# Side-chain swaps in a minibinder against a TfoX N-terminal domain-containing protein

The surface that the binder covered on this bacterial TfoX N-terminal domain-containing protein was built from strands and adjoining loops. It offered methionines and aromatic rings, interspersed with arginines and glycines.

Target sequence: MAAKTPKALDELTRTLLDRIEAHLPAGDLREAAMFGTHAVMVDEVMVIAVRKDHSLLVRVDADDDAALVARPEASRPDMGPRRSMGVGWIQVDAASLDDDGVLDFWVGQARRRFERHGPGTQPTA

The starting design, a helical minibinder of 64 residues: QSVIEIIWEFIKKFFGMSDEDVASEFGGSEKQLREFAKDYRDDFEKFFKERGLEKEFEKFLKEQ

Structure prediction before any mutation:
């Protein structure tokens, strides 16, 4: 049972995780530390994560991606040099998250994506 | 199961991606996956240590 608990998650990350989880449906939420993030997991799939710099990595509906990534606080996530996640993945600047409305908006986008598609993409055949 | 396969399947599961998506977003070559593992070396060292594969992972990082 390794919850991977360093004794001290920094206070800002803990606060962000608490806020994020308050807006997601109750149930089988799990936290995982991986890829330099603290991710909120549903059925072992990442829904949204807090990065070390306190930015968010957000999975959004692909149909909404173009409008969402155009927002001033948004950019394409960088998972290392020359490694950018594509459509449906957005990084939200940490500085913008001081505004509770911005945080709620982006958690809402992650929740909307999850509610529409569930854990992983539902194939229609 | 090789270290490469374990890394590939973990990316698929963690991000909820198909094989095609992983190849597109992370690269489909062993070299690209090795570079990814080096970028997140501390995370992967812990991951493989928990699975008893620490030495196999270190060997993988040294390969071409």
């Amino acid at each position: 049972m390794a919850a991977k608990t360093p004794k001290a998650l920094d206070e800002l990350t803990r606060t962000l995780l608490d806020r994020i989880e308050a807006h997601l449906p109750a149930g089988d939420l799990r936290e995982a530390a991986m890829f330099g993030t603290h991710a909120v997991m549903v059925d072992e799939v990442m829904v949204i994560a807090v990065r070390k710099d306190h930015s968010l990595l957000v999975r959004v509906d692909a149909d909404d991606d173009a409008a969402l990534v155009a927002r001033p606080e948004a950019s394409r996530p960088d998972m290392g040099p020359r490694r950018s996640m594509g459509v449906g993945w957005i990084q939200v600047d940490a500085a913008s998250l001081d505004d509770d409305g911005v945080l709620d908006f982006w958690v809402g986008q992650a929740r909307r994506r999850f509610e529409r598609h569930g854990p992983g993409t539902q194939p229609t055949a | 199961q090789s270290v490469i396969e374990i890394i590939w399947e973990f990316i698929k599961k963690f991000f909820g991606m198909s094989d095609e998506d992983v190849a597109s977003e992370f690269g489909g070559s062993e070299k690209q996956l090795r570079e990814f593992a080096k970028d997140y070396r501390d995370d992967f060292e812990k991951f493989f240590k928990e699975r008893g594969l620490e030495k196999e992972f270190e060997k993988f990082l040294k390969e071409q």

Nothing was measured in a laboratory: both the structures and the effect of each swap were computed predictions. Each mutant was made from, and compared with, the best design so far, here called the template, which changed only where stated.

## E56→A

Benchmarked against the template, the E56→A mutant ranked lower for predicted binding. Binder E56, in helix 5, had made no steady contact with the target, yet the mutant could not be placed reliably. The contacts did not explain the loss.

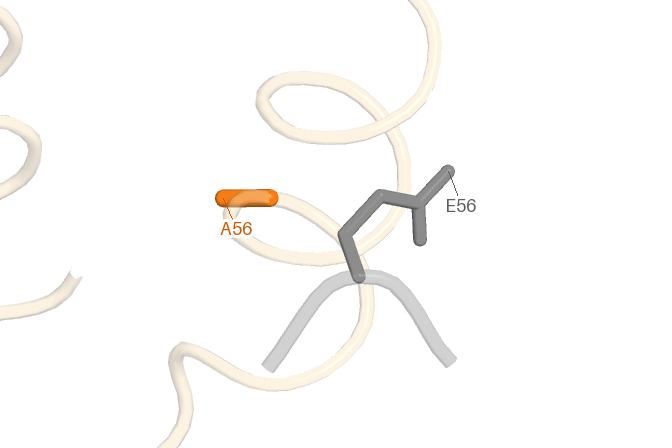
E56→A laid onto the template's pose, with the old side chain gray and the new one orange; target residues, blue in close-ups, were too distant to draw. Only one of the repeated predictions is pictured each time, with dashes for its possible hydrogen bonds; the description keeps to bonds found in a majority of the models.

## F15→Y and Y40→E

F15→Y with Y40→E was a probable impairment. Binder F15, in helix 1, had rested against target F35, M85 and W89, while the binder's loop residue Y40 had met target F35 and M79. No dependable binding arrangement emerged. Both swaps put more polar groups at greasy contacts, so either could have been responsible.

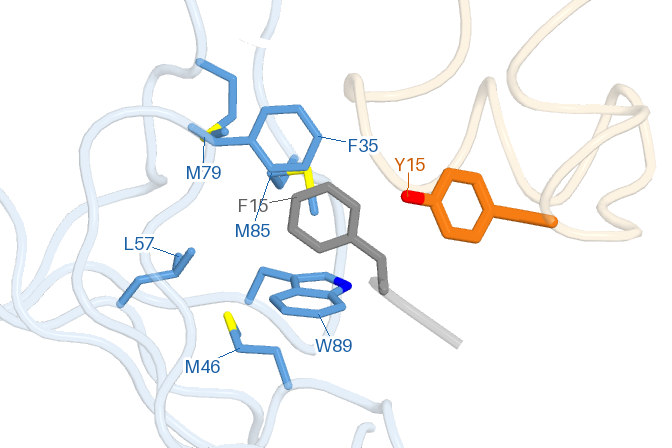
F15→Y laid onto the template's pose, among target F35, M46, M79, M85 and W89.

## F26→Y and Y40→E

Under F26→Y and Y40→E, the interface was predicted to become weaker. Binder F26, in helix 2, had leaned on target M85, and the mutant's position was uncertain. Replacing the binder's Y40 ring with a charge was a plausible cause, shared with the previous mutant but never isolated.

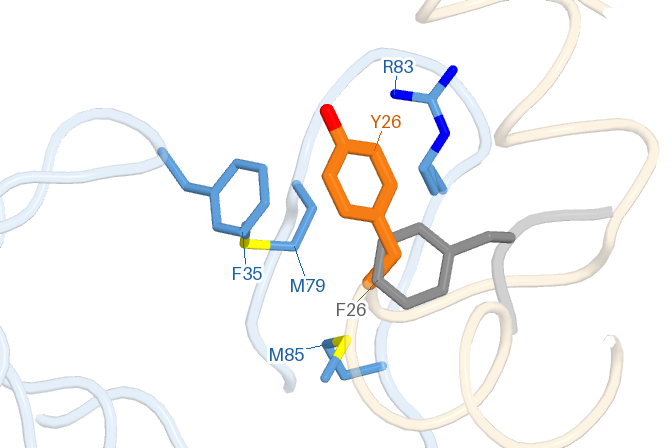
F26→Y laid onto the template's pose, near target F35, M79, R83 and M85.

## F14→I and F15→Y

The mutant carrying F14→I and F15→Y engaged the target less strongly in the model than the template did. Binder F14, in helix 1, had touched target M34, F35, M41 and M46, and shared a backbone hydrogen bond with M46. Isoleucine may have been too short to span this patch, but the complex was uncertain and both swaps remained suspects.

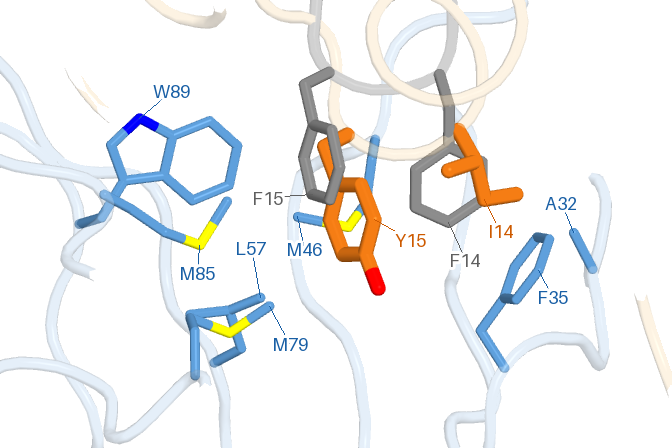
F14→I and F15→Y beside target A32, F35, M46, M85 and W89.

## G16→E

With G16→E engineered in, the binder was expected to be a looser partner. The backbone of binder G16, in the loop after helix 1, had hydrogen-bonded to target R59. Glutamate might have paired with that arginine, but no convincing complex resulted. Perhaps the turn needed backbone angles that glycine adopts most easily.

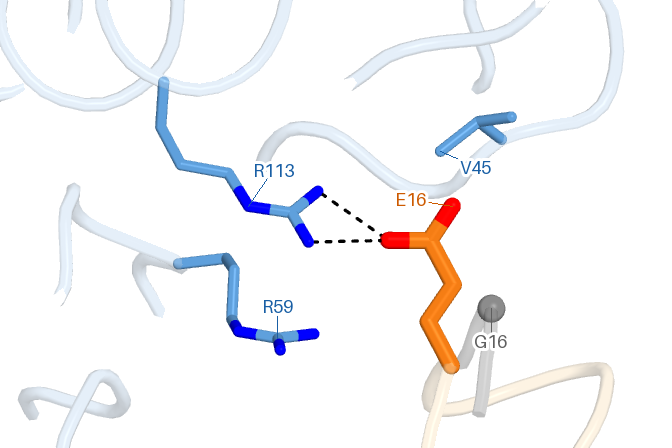
G16→E near target V45, R59 and R113.

## F10→E and F36→I

When F10→E and F36→I were evaluated together, the result was a far tighter predicted binder, which became the template. In helix 1, binder E10 still lay against target M34 and F35. In helix 3, binder I36 kept target R83 but gave up F35. Meanwhile, binder I11 reached target F35, and binder F14 reached target A32.

Removing bulky rings may have relieved crowding around target F35 and let helix 1 settle, although neither swap could be credited alone.

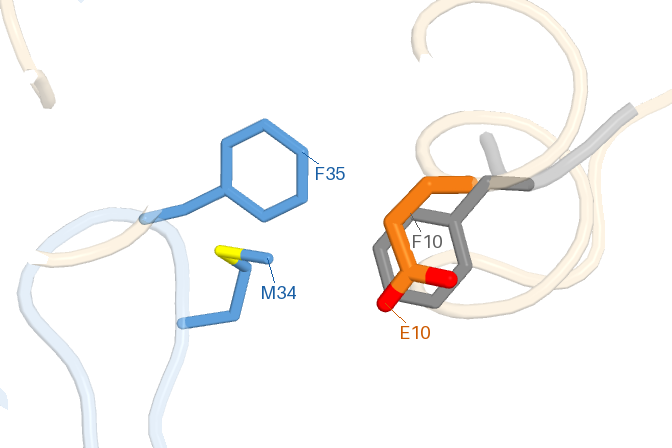
F10→E beside target M34 and F35.

## F14→V and D39→Y

Against the new template, the mutant with F14→V and D39→Y ranked far lower for predicted binding. Binder F14 had covered target A32, M34, F35, A39, M41 and M46, and binder D39, in helix 3, had formed a salt bridge with target R83. The mutant found no reliable placement, perhaps because valine offered too little surface, tyrosine lacked the charge, or both.

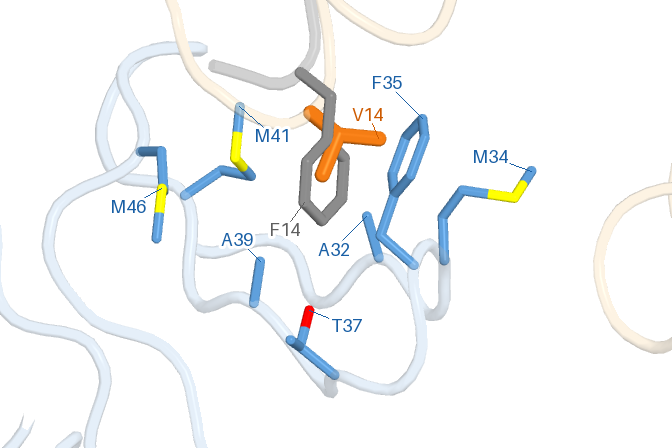
F14→V among target A32, M34, F35, A39, M41 and M46.

## F14→L and F15→I

F14→L with F15→I was a probable impairment, and a large one. The binder's neighbouring rings had together spanned the target's strands, with F15 touching target F35, M46, M79, M85 and W89. Both replacements were hydrophobic, yet no trustworthy complex emerged, suggesting that ring size or flatness mattered at one or both positions.

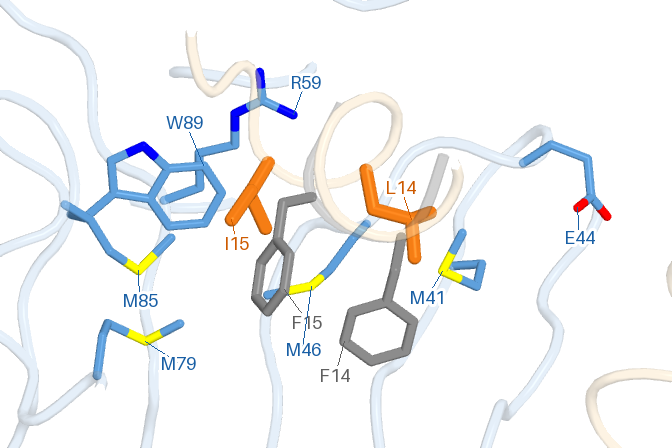
F14→L and F15→I near target M41, M46, M79, M85 and W89.

## F15→Y

Under F15→Y alone, the modelled interface became weaker. Binder Y15 kept the backbone hydrogen bond to target R59 and most of the packing, but lost target M79, while binder M17 gained target M85. The added hydroxyl probably fitted poorly among nonpolar side chains, where it would shed water for little return.

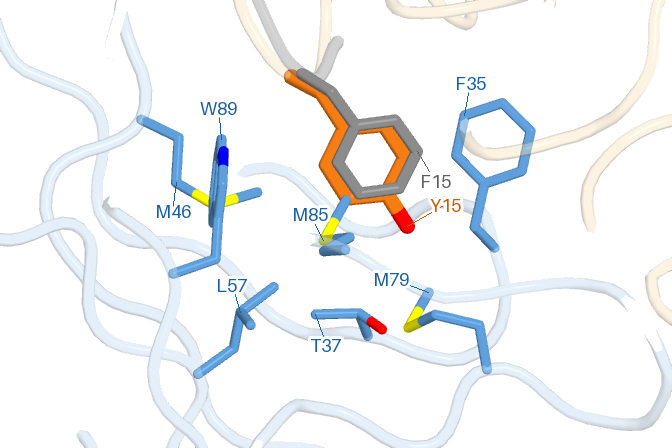
F15→Y among target F35, M46, M79, M85 and W89.

## I11→V and F47→I

The mutant with I11→V and F47→I was computed to engage the target less strongly than the template did. Binder V11 still touched target F35, and binder I47, in helix 4, still touched target M34. The unchanged partners left the decline unexplained, though smaller side chains may have packed less snugly.

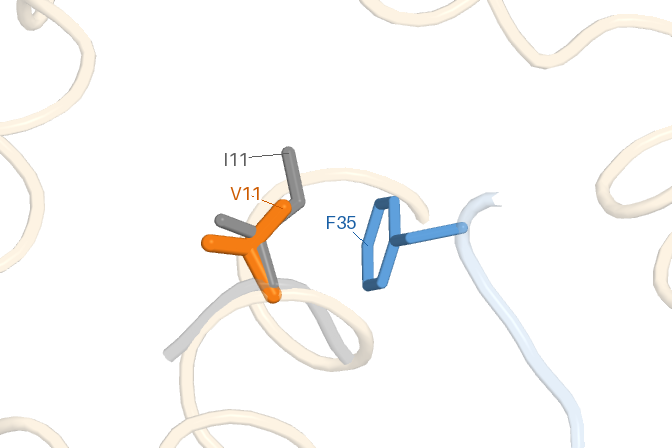
I11→V beside target F35.

## F44→N

Introducing F44→N made the binder a far looser predicted partner. Binder F44, in helix 4, had pressed against target M34 and F35, and the mutant could not be positioned with confidence. A small polar amide presumably could not replace the ring's hydrophobic surface.

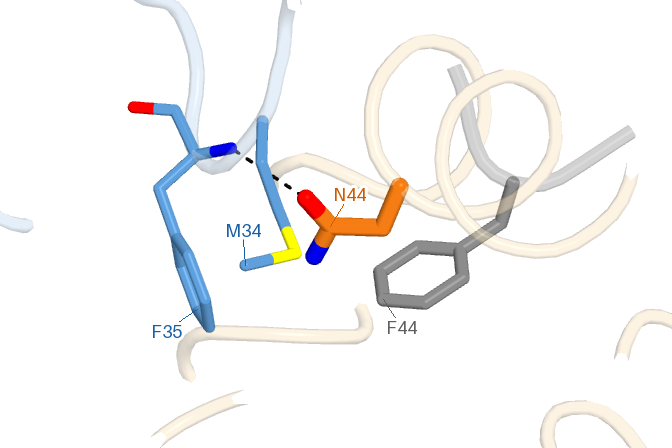
F44→N beside target M34 and F35.

## E25→F

Evaluation of E25→F gave a far looser predicted binder than the template. Binder E25, in helix 2, had only grazed the target loop from R83 to G86, whereas F25 lay against target M85 and W89. This added packing did not account for the loss; the rigid ring may have been awkward to accommodate.

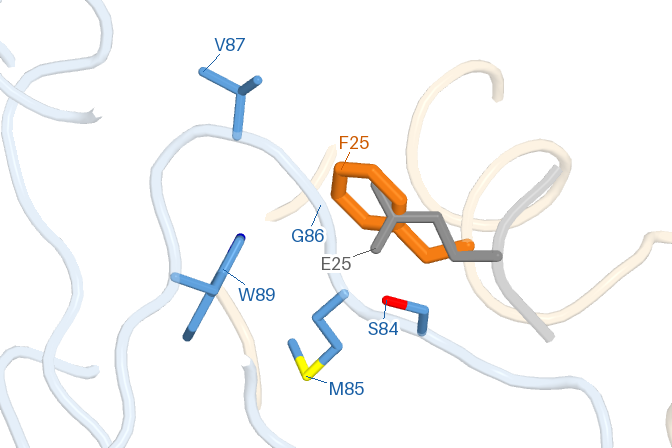
E25→F near target S84, M85, G86 and W89.

## I36→H

Compared with the template, the I36→H mutant ranked far lower for predicted binding. Binder I36 had rested on target R83, and no dependable arrangement was found with histidine. Arginine has a hydrocarbon stem, which an aliphatic side chain probably suited better than a polar ring did.

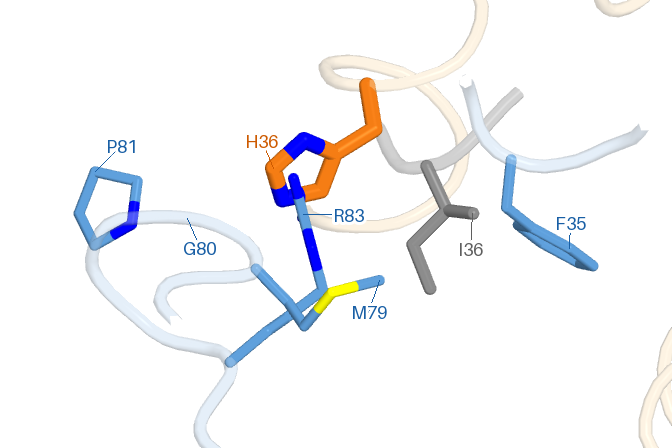
I36→H laid onto the template's pose, near target F35, M79, P81 and R83.

## I36→L

I36→L was a probable improvement, and this mutant became the template. Binder L36 kept target R83 and also reached F35, although binder E10 lost target M34. The original phenylalanine had touched the same residues as leucine, so shape seemed to matter as well as reach. Leucine branches farther from the backbone than isoleucine and favors helices more, either of which may have helped.

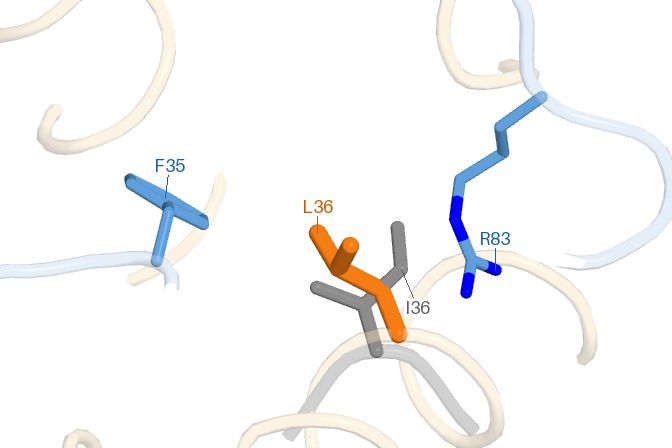
I36→L beside target F35 and R83.

## Y40→P and F44→Y

Under Y40→P and F44→Y, the interface was expected to become far weaker. Binder Y40 had covered target F35 and G36 and hydrogen-bonded to the backbone of target M79. Proline removed that ring and hydroxyl, while binder Y44 added a hydroxyl to a ring that had met target M34 and F35. The mutant's placement was uncertain, and either swap could have hurt.

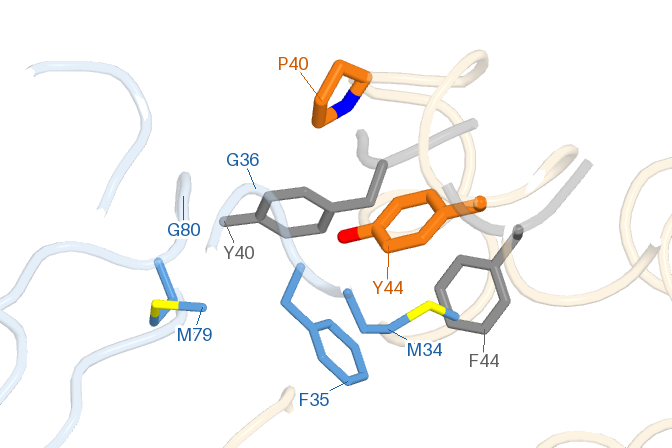
Y40→P and F44→Y laid onto the template's pose, near target M34, F35, G36 and M79.

## D21→E and E25→M

The mutant with D21→E and E25→M was predicted to engage the target more strongly than the template did, and replaced it. In helix 2, binder D21 had lacked a steady partner, but the longer E21 formed a salt bridge with target R59. Binder M25 turned a glancing approach into packing against target M85 and W89.

Phenylalanine had reached those same residues and fared badly, so methionine's flexibility may have helped. The new salt bridge could equally have supplied the gain.

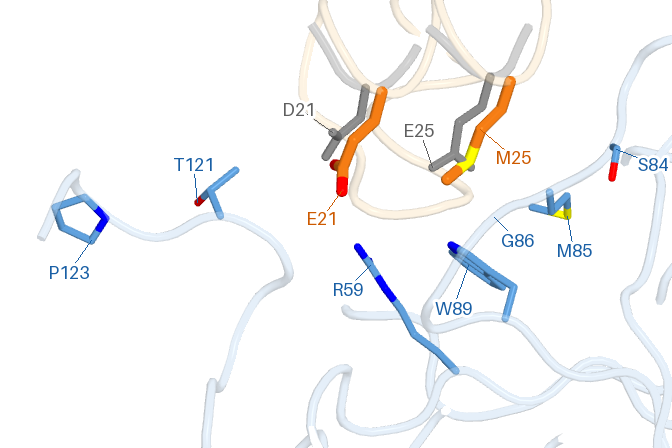
D21→E and E25→M near target R59, S84, M85 and W89.

## Y40→T

With Y40→T built in, the binder was modelled as a far looser partner. Binder T40 retained target F35 but lost G36 and M79, including the hydrogen bond to the M79 backbone. Binder F15 also lost M79, suggesting that tyrosine had helped hold that target loop in place.

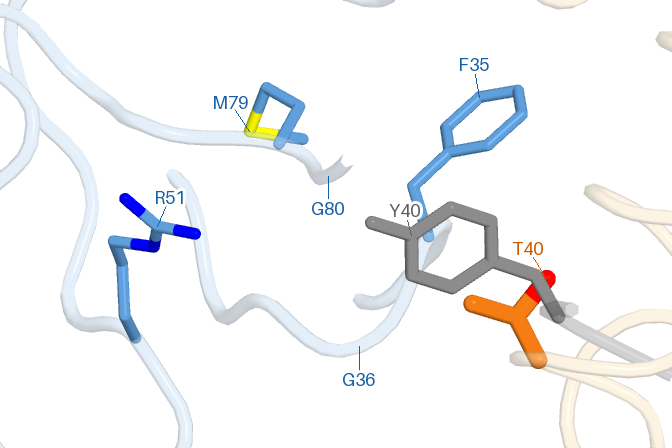
Y40→T near target F35, G36, R51 and M79.

## F15→V and F26→Y

Evaluated together, F15→V and F26→Y gave a far looser predicted binder than the template. Binder F15 had sat among the target's methionines and aromatic rings, and binder F26 had touched target M79 and R83. No reliable complex emerged. Valine probably underfilled its site, although the hydroxyl on binder Y26 may have contributed.

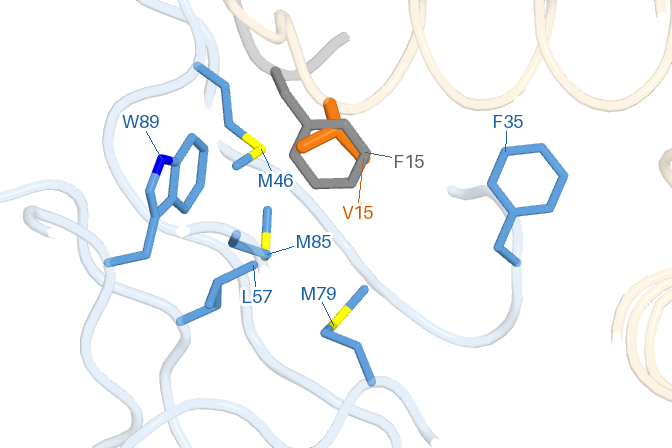
F15→V among target F35, M46, M79, M85 and W89.

## Y40→V

Set against the template, the Y40→V mutant ranked far lower for predicted binding. Binder V40 kept only target F35, and binder F15 and F26 both lost target M79. Binder M25 left target W89 for packing and a backbone hydrogen bond with target S84. Since nonpolar valine fared like polar threonine, short reach seemed the common problem.

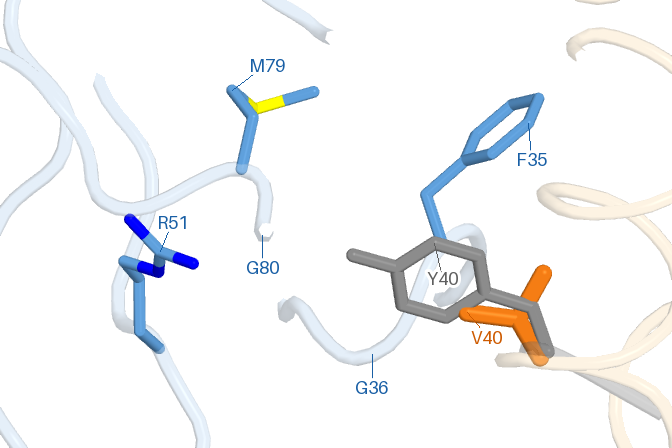
Y40→V near target F35, G36, R51 and M79.

## What this target wanted from a binder

The best design carried F10→E, D21→E, E25→M and F36→L. It ranked far above the start for predicted binding, with a confidently modelled interface.

Its sequence: QSVIEIIWEEIKKFFGMSDEEVASMFGGSEKQLRELAKDYRDDFEKFFKERGLEKEFEKFLKEQ

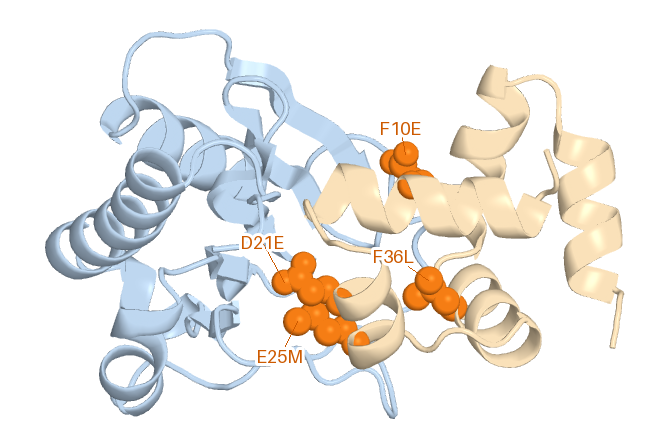
The final complex, with the target pale blue, the binder pale orange and side chains that differed from the start as orange spheres.

The predictions favored hydrophobic cover around target M34 and F35, extending to M79, M85 and W89. Binder F14, F15 and F44 supplied phenylalanine rings, supported by I11, F26 and F47, although of these only F15 and F44 were swapped alone. Binder position 40 favored tyrosine, whose ring and hydroxyl could link target F35 to the M79 backbone.

Around that core, the predictions preferred leucine at binder position 36, and methionine at 25 together with glutamate at 21. Position 10 did not need a ring. Binder E21 and D39 paired with target R59 and R83, respectively, and glycine suited the turn at 16.

The predictions argued against shortening binder Y40, adding polarity at 15, 36 or 44, and placing phenylalanine at 25. They also disfavored the paired swaps that shrank F14. Extra contact was not always rewarded, and the shape of each side chain appeared to matter alongside its hydrophobicity.